# Substitutions in an antibody Fv against ribosomal protein bL17

Target, large ribosomal subunit protein bL17 from unclassified Elusimicrobiota: MGRRQLGVTSSHRRALLRNMATSLFKHERIETTIAKAKELRPYAEKLITHAKKGERFMVRRQIHDKMVFEKLFDVLAPRYAQRPGGYTRILRLAPRLGDNATRGMIMLVS

Starting Fv: VH: QVQLVQSGAEVKKPGSSVKVSCKAFGGTLSNFTISWVRQAPGQGLEWMGRIGALLGTTNYAQKFQGRVTLIADKSTNTAYMELSSLRSEDTAVYYCAGRIVLSDEPGRYIWGQGTMVTVSS VL: DIQMTQSPSSLSASVGDRVTITCRASQGIDDFLAWYQQKPEKAPKSLIYAADTLLSGVPSRFSGSGSGTDFTLTISSLQPEDFATYYCQQSANTSFTFGGGTKVEIK

Computed backbone of the complex, before any changes:
Amino acid sequence: MGRRQLGVTSSHRRALLRNMATSLFKHERIETTIAKAKELRPYAEKLITHAKKGERFMVRRQIHDKMVFEKLFDVLAPRYAQRPGGYTRILRLAPRLGDNATRGMIMLVS
Amino acid sequence: QVQLVQSGAEVKKPGSSVKVSCKAFGGTLSNFTISWVRQAPGQGLEWMGRIGALLGTTNYAQKFQGRVTLIADKSTNTAYMELSSLRSEDTAVYYCAGRIVLSDEPGRYIWGQGTMVTVSS
Amino acid sequence: DIQMTQSPSSLSASVGDRVTITCRASQGIDDFLAWYQQKPEKAPKSLIYAADTLLSGVPSRFSGSGSGTDFTLTISSLQPEDFATYYCQQSANTSFTFGGGTKVEIK
Repeated sequence: MGRRQLGVTSSHRRALLRNMATSLFKHERIETTIAKAKELRPYAEKLITHAKKGERFMVRRQIHDKMVFEKLFDVLAPRYAQRPGGYTRILRLAPRLGDNATRGMIMLVS
Repeated sequence: QVQLVQSGAEVKKPGSSVKVSCKAFGGTLSNFTISWVRQAPGQGLEWMGRIGALLGTTNYAQKFQGRVTLIADKSTNTAYMELSSLRSEDTAVYYCAGRIVLSDEPGRYIWGQGTMVTVSS
Repeated sequence: DIQMTQSPSSLSASVGDRVTITCRASQGIDDFLAWYQQKPEKAPKSLIYAADTLLSGVPSRFSGSGSGTDFTLTISSLQPEDFATYYCQQSANTSFTFGGGTKVEIK
């Protein structure tokens, strides 16, 4: 299994993933690079799976925003209770002017 | 303003069951997680369990597992707590407490007025 | 289930006193701790959530602190309306146990 390169240190990468996951759960869609979206997907979906199992400690370590934390358990876990996986979708977007990075949107499925 | 209104006091014999209701006014029950908490006379608060009212997902305190059943009836906007095989030590005030899903104060509970259940022979 | 031990079980204090109530968990609960106030024959009232977050409408004389196993509720200057029983509650797992309560009485 290959890993995607984010161009940052390991500790900075973990902080970036936590912040992006928090934004994704709060807003249910975010724009980012395709590379970051692909890295975020398995991280975010694992957190939803933990929430479905009621594993509060596992999620609390990653989601520090109290409102978003409770949203995972109150809203997102129930929404996906009957879905075995695949809680997110990635779409490609047009590049920003002057930016060579391929842009994407990652969103929670309905 | 959201309110939780509970059913009236009950007197029960040992070995019977009780079903306490908790009706939501000024809001939709499926927007709540409902906890049930009891308090024996002169005693502290004791958590019994909770139910997510949208999908009926429950968690029970180990002490009550097998004796308590929590129900959310979206059609009547009412949550229920049923406690079976009653004993005299089940004499208590029973509270429902609701937490609004997606609240900007996720630690705020709205409490019902309490329901006195007396178990005596 | 996680055991919650509150101390003291009761205390006597005068208006204006600083009051400190403690709560200890049998295992680490991070900041999954709430504080409640209950007056006689009334339902409890939420005060503090996530160990230190004061709910809106709660007087600023109330504060919470702690993480892990040891938690404190402080009332900086006790007022007549603060004579009540105070409870902590953990919500770290699927069972949300209460402490035994601390009764704050007028001296």

The site was a mostly helical, basic surface running from about R56 to R79 of the target. The light chain covered target R56, F57, R60, K66 and F69. Heavy CDR-H3 also reached K66 and lay across E70, K71 and D74, while CDR-H2 met P78.

Numbering is sequential along each chain and follows no antibody scheme. Every structure and binding effect described here was predicted by computation, not measured.

## 1. Light D30L

Light D30L was predicted to strengthen binding. The CDR-L1 aspartate had only grazed target F57 and R60, whereas leucine packed against both. The phenyl ring and the arginine's aliphatic stem probably suited a hydrocarbon better than a carboxylate. This mutant became the working design.

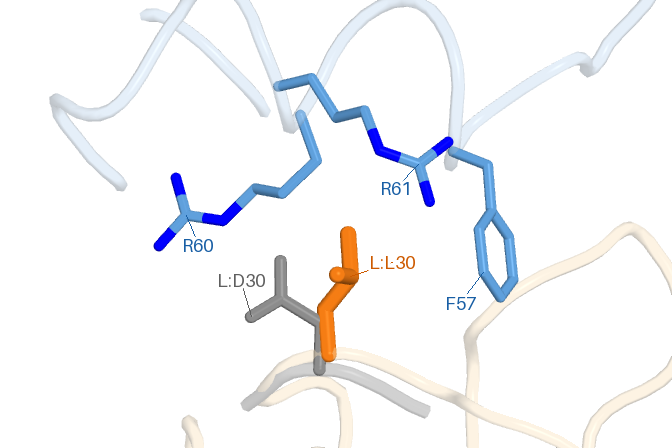
Light D30L with target F57, R60 and R61, showing the old side chain in gray, the new one in orange and target residues in blue. The close-ups each come from a single predicted structure, whose polar contacts are dashed; some don't hold up in repeat predictions, and the text doesn't count them.

## 2. Heavy R99S

Heavy R99S came out behind in the prediction. The CDR-H3 arginine had formed a salt bridge with target D74, and the mutant could not be placed reliably. A short, neutral serine presumably could not replace that charge pairing.

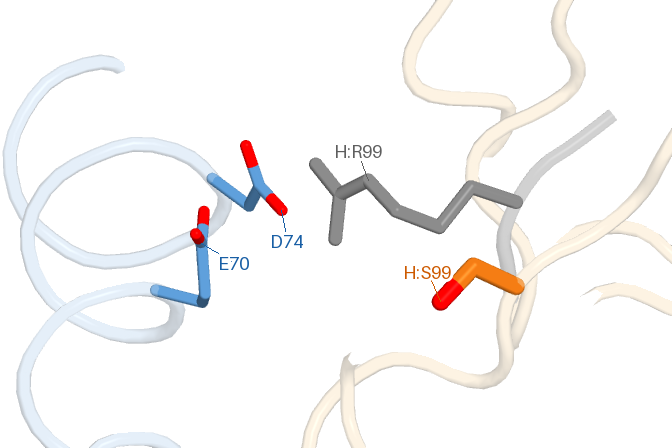
Heavy R99S with target E70 and D74.

## 3. Heavy T57F / light A92W

The calculation strongly disfavored heavy T57F / light A92W. Heavy T57 in CDR-H2 had brushed target P78, and light A92 in CDR-L3 had rested against target F57. No trustworthy complex emerged. Tryptophan may have overfilled the alanine's space, but either substitution could have been responsible.

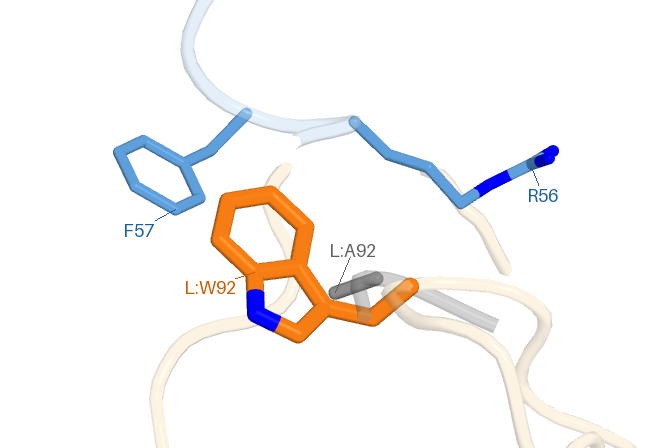
Light A92W with target R56 and F57.

## 4. Heavy L102M / light F32Y

Heavy L102M / light F32Y was predicted to be highly deleterious. Heavy L102 in CDR-H3 had lain against target K71 and V75, and light F32 in CDR-L1 against target R56, R60 and F69. Burying a tyrosine hydroxyl there could have been costly, although the mutant's placement was uncertain and the two effects could not be separated.

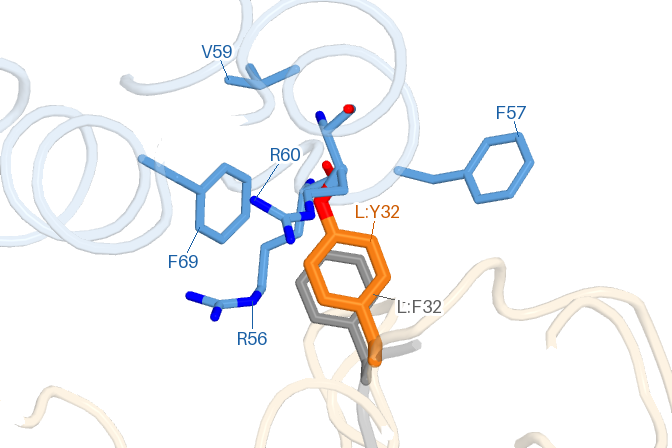
Light F32Y with target R56, F57, V59, R60 and F69.

## 5. Heavy L102K / light D31A

Heavy L102K / light D31A fell far behind in the prediction. It gave no dependable binding geometry. Lysine put a positive charge where leucine had met target K71 and V75, while alanine removed the CDR-L1 salt bridge to target R60. Both made the Fv more positive, plausibly a poor match for this basic surface.

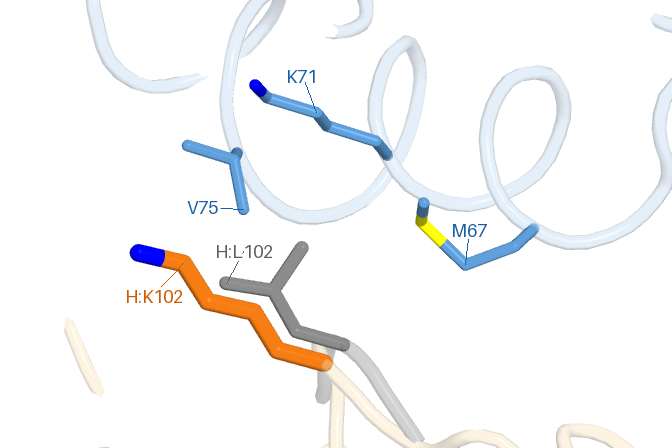
Heavy L102K, overlaid on the working design's pose, with target M67, K71 and V75.

## 6. Heavy P106D

Heavy P106D was predicted to weaken binding greatly. The proline had sat against target K66 and E70, and the mutant's contacts could not be assigned with confidence. Aspartate may have been repelled by E70, or CDR-H3 may have needed proline to hold its shape.

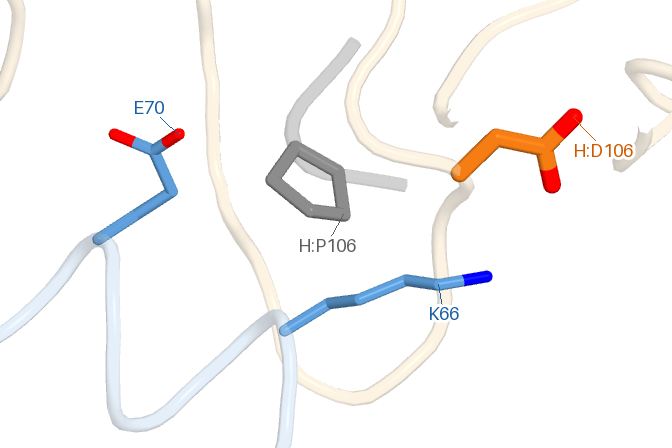
Heavy P106D, overlaid on the working design's pose, with target K66 and E70.

## 7. Heavy L55Y/V101I

Heavy L55Y/V101I was strongly favored by the calculation. In CDR-H2, leucine had reached only target P78, while tyrosine spread across V75, P78 and R79. In CDR-H3, isoleucine leaned on target D74 as valine had, and neighboring heavy L102 lost its packing with V75.

Aromatic rings fit well against proline and arginine, so the tyrosine seemed the likelier contributor, though it was not tested alone. Both substitutions entered the working design.

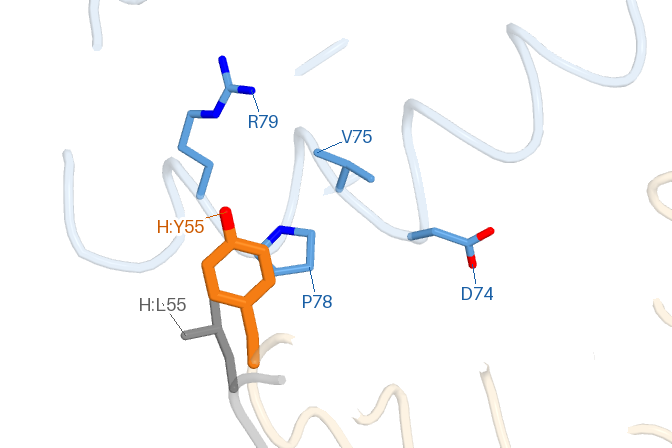
Heavy L55Y with target D74, V75, P78 and R79.

## 8. Light L30W/N93W

The prediction put light L30W/N93W far behind. W30 kept leucine's contacts with target F57, R60 and R61. In CDR-L3, N93 had skimmed target R56, whereas W93 settled on F57. Meanwhile, light Y49 and A50 came away from target K66, suggesting that fitting the bulky rings around F57 had shifted the light chain.

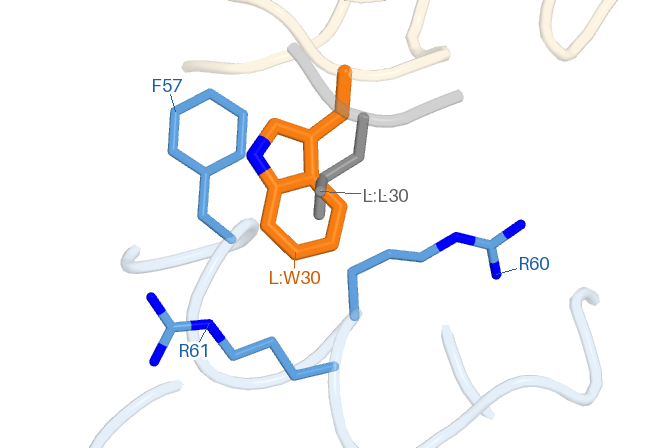
Light L30W with target F57, R60 and R61.

## 9. Heavy L102V

Heavy L102V was predicted to be neutral. Valine retained the packing against target K71 and added M67. The position apparently tolerated a smaller aliphatic side chain without profiting from the new contact, and leucine stayed.

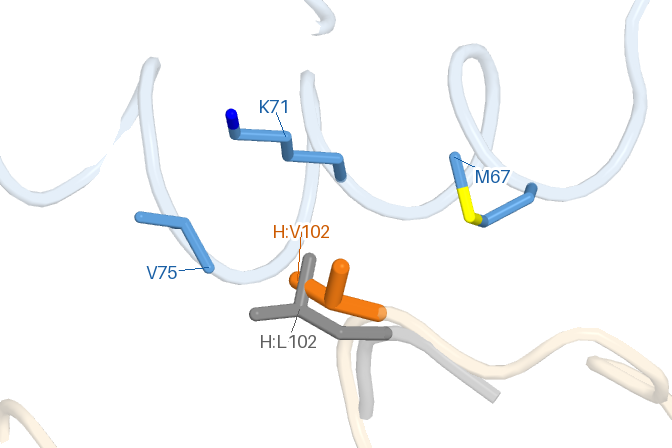
Heavy L102V with target M67, K71 and V75.

## 10. Heavy Y55Q/L102M

Heavy Y55Q/L102M was disfavored by the calculation. Glutamine held on to target P78 but lost V75 and R79, while methionine kept K71 and picked up V75. That gain probably failed to make up for the missing aromatic face.

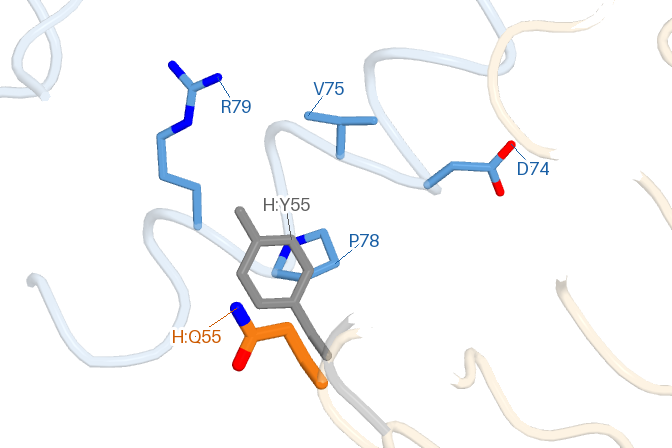
Heavy Y55Q with target D74, V75, P78 and R79.

## 11. Light L30N/F96Y

Weaker binding was predicted for light L30N/F96Y. Where leucine had packed against target F57, R60 and R61, asparagine made only glancing contact with F57 and R60, much like the original aspartate. In CDR-L3, tyrosine loosened the contact that F96 had made with target R56. Either loss could have mattered.

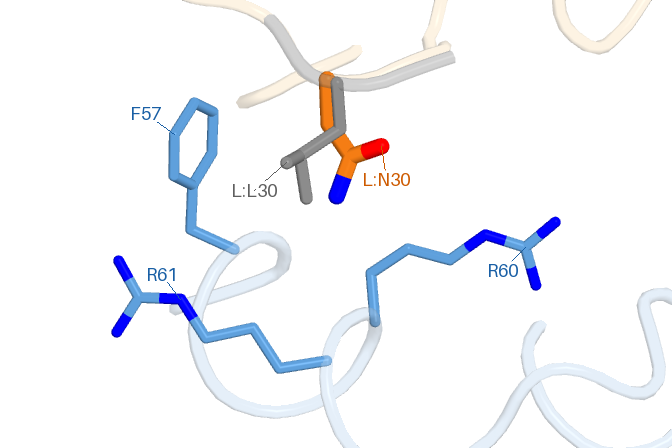
Light L30N with target F57, R60 and R61.

## 12. Light F32W/T53Q

Light F32W/T53Q was predicted to be markedly deleterious. Tryptophan kept target R60 and F69 but lost R56, and glutamine in CDR-L2 gave up threonine's hydrogen bond to target K66.

Elsewhere, heavy R50 gained a salt bridge to target D74, and heavy R99 and L102 gained packing with target E70 and M67, respectively. The Fv may have tilted toward its heavy chain without recovering what the light chain had lost.

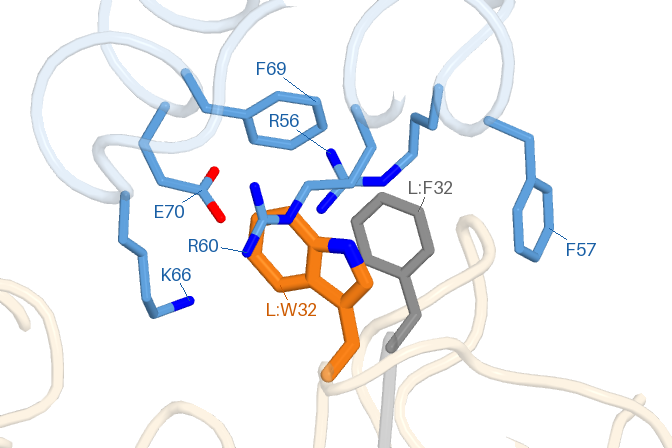
Light F32W with target R56, F57, R60, K66, F69 and E70.

## 13. Heavy I101V / light L30S

Heavy I101V / light L30S came out behind in the prediction. Valine still lay against target D74, but serine kept only F57, losing R60 and R61. That reduced packing seemed the likelier cause. New contacts from heavy R50 to target D74 and from heavy L102 to target M67 did not rescue the mutant.

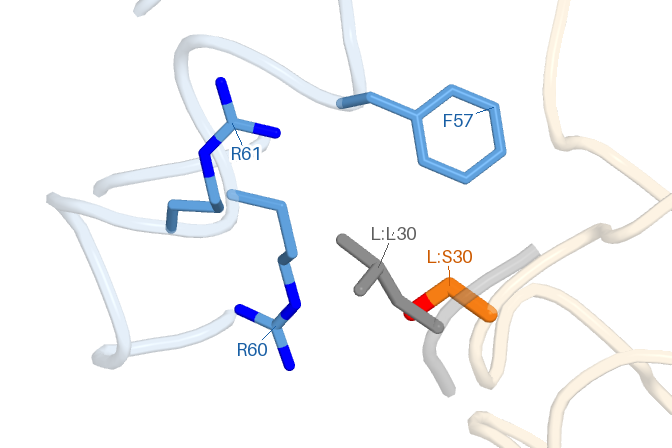
Light L30S with target F57, R60 and R61.

## 14. Heavy T33V / light L30M

Heavy T33V / light L30M was predicted to be beneficial, and both substitutions joined the working design. In CDR-H1, valine stayed at the fringe of target D74, like threonine before it. Methionine kept nonpolar packing with target F57 and R60 but no longer reached R61. These contacts did not explain the gain.

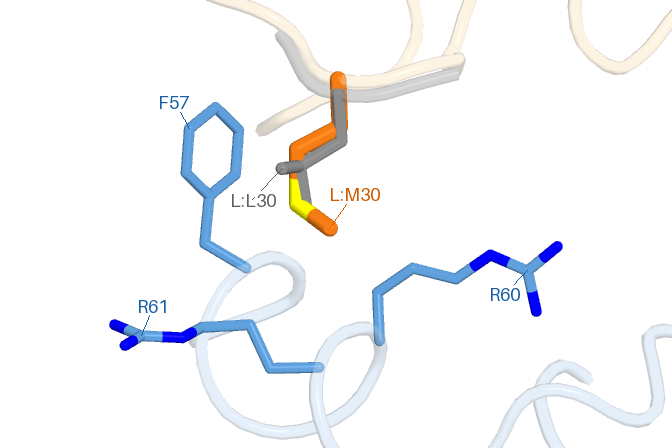
Light L30M with target F57, R60 and R61.

## 15. Heavy Y55M / light T53D

Heavy Y55M / light T53D came out about level in the prediction. Methionine retained target P78 but lost V75 and R79, while aspartate replaced the hydrogen bond to target K66 with packing and a salt bridge. A loss on one chain may have offset a gain on the other. Neither substitution was kept.

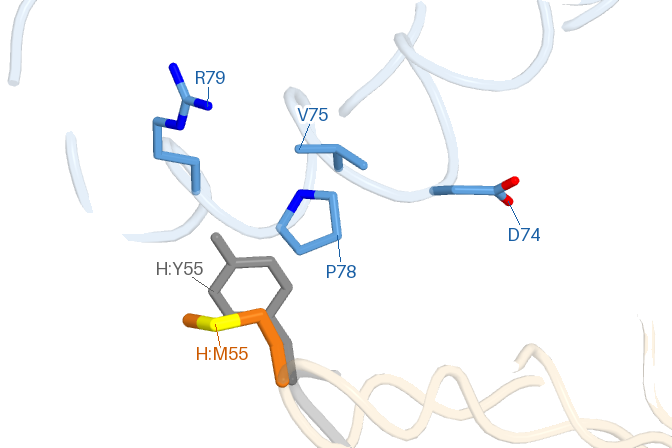
Heavy Y55M with target D74, V75, P78 and R79.

## 16. Heavy S103T / light S91L

The calculation was essentially indifferent to heavy S103T / light S91L. Heavy 103 in CDR-H3 remained in marginal contact with target M67. Light 91 in CDR-L3 still hydrogen-bonded to target R56, presumably because a backbone bond depends little on the side chain. The working design was unchanged.

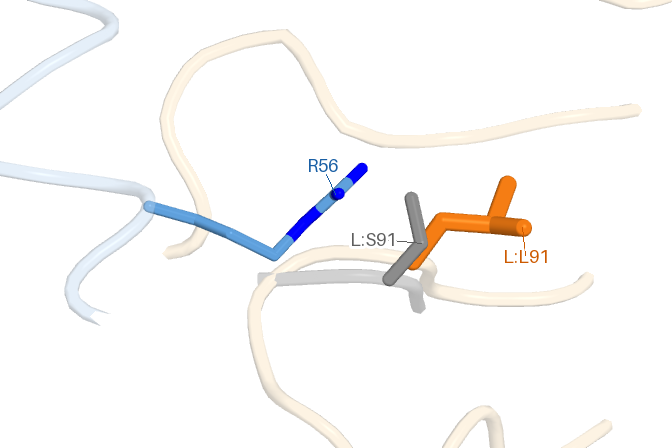
Light S91L with target R56.

## 17. Light G28R/F96H

Light G28R/F96H was predicted to be neutral and was not carried forward. Like glycine, arginine in CDR-L1 scarcely reached target F57. In this comparison, neither residue at light 96 made a persistent target contact, so there was probably little to gain or lose.

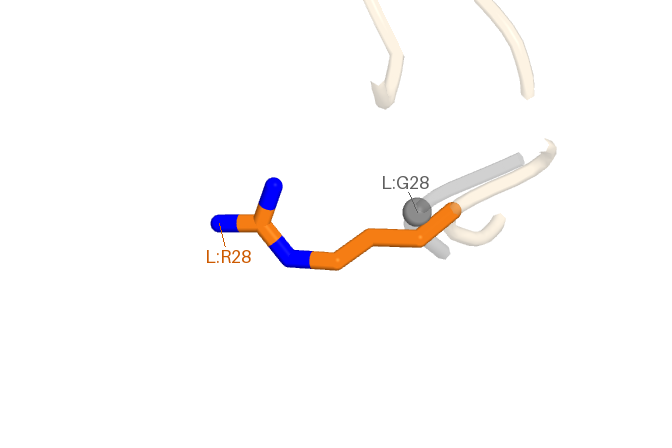
Light G28R, with no target residue near enough to be drawn.

## The resulting design and the target's preferences

The best design overall was mutant 14, which carried heavy T33V/L55Y/V101I and light D30M relative to the start. It came out far ahead of the starting Fv in the prediction, with an interface modelled at moderate confidence.

Final Fv: VH: QVQLVQSGAEVKKPGSSVKVSCKAFGGTLSNFVISWVRQAPGQGLEWMGRIGALYGTTNYAQKFQGRVTLIADKSTNTAYMELSSLRSEDTAVYYCAGRIILSDEPGRYIWGQGTMVTVSS VL: DIQMTQSPSSLSASVGDRVTITCRASQGIMDFLAWYQQKPEKAPKSLIYAADTLLSGVPSRFSGSGSGTDFTLTISSLQPEDFATYYCQQSANTSFTFGGGTKVEIK

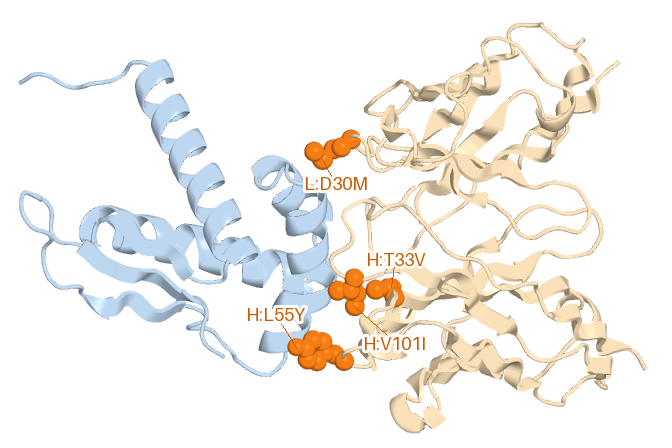
The final complex, with the target in pale blue, the Fv in pale orange and side chains that differ from the start as orange spheres.

The predictions favored packing at both ends of the site, with charge pairing between them. Against target F57 and R60, they preferred a medium-sized nonpolar residue, leucine or methionine, at light 30. Across target V75, P78 and R79, they favored tyrosine at heavy 55, introduced together with heavy I101 beside target D74.

In between, the favored designs paired heavy R99 with target E70 and D74, and light D31 with target R60. They kept light F32 against target R56, R60 and F69, a small light A92 against F57, and a backbone hydrogen bond from light 91 to R56. Target K71 accepted leucine or valine at heavy 102, while target K66 was met by heavy P106, light A50 and a short polar partner at light 53.

The predictions argued against serine at heavy 99 and aspartate at heavy 106. With less certainty, since these came in pairs, they also disfavored small polar residues at light 30, glutamine at heavy 55, larger rings at light 32, tryptophans crowded around target F57, and added positive charge facing target R60 and K71.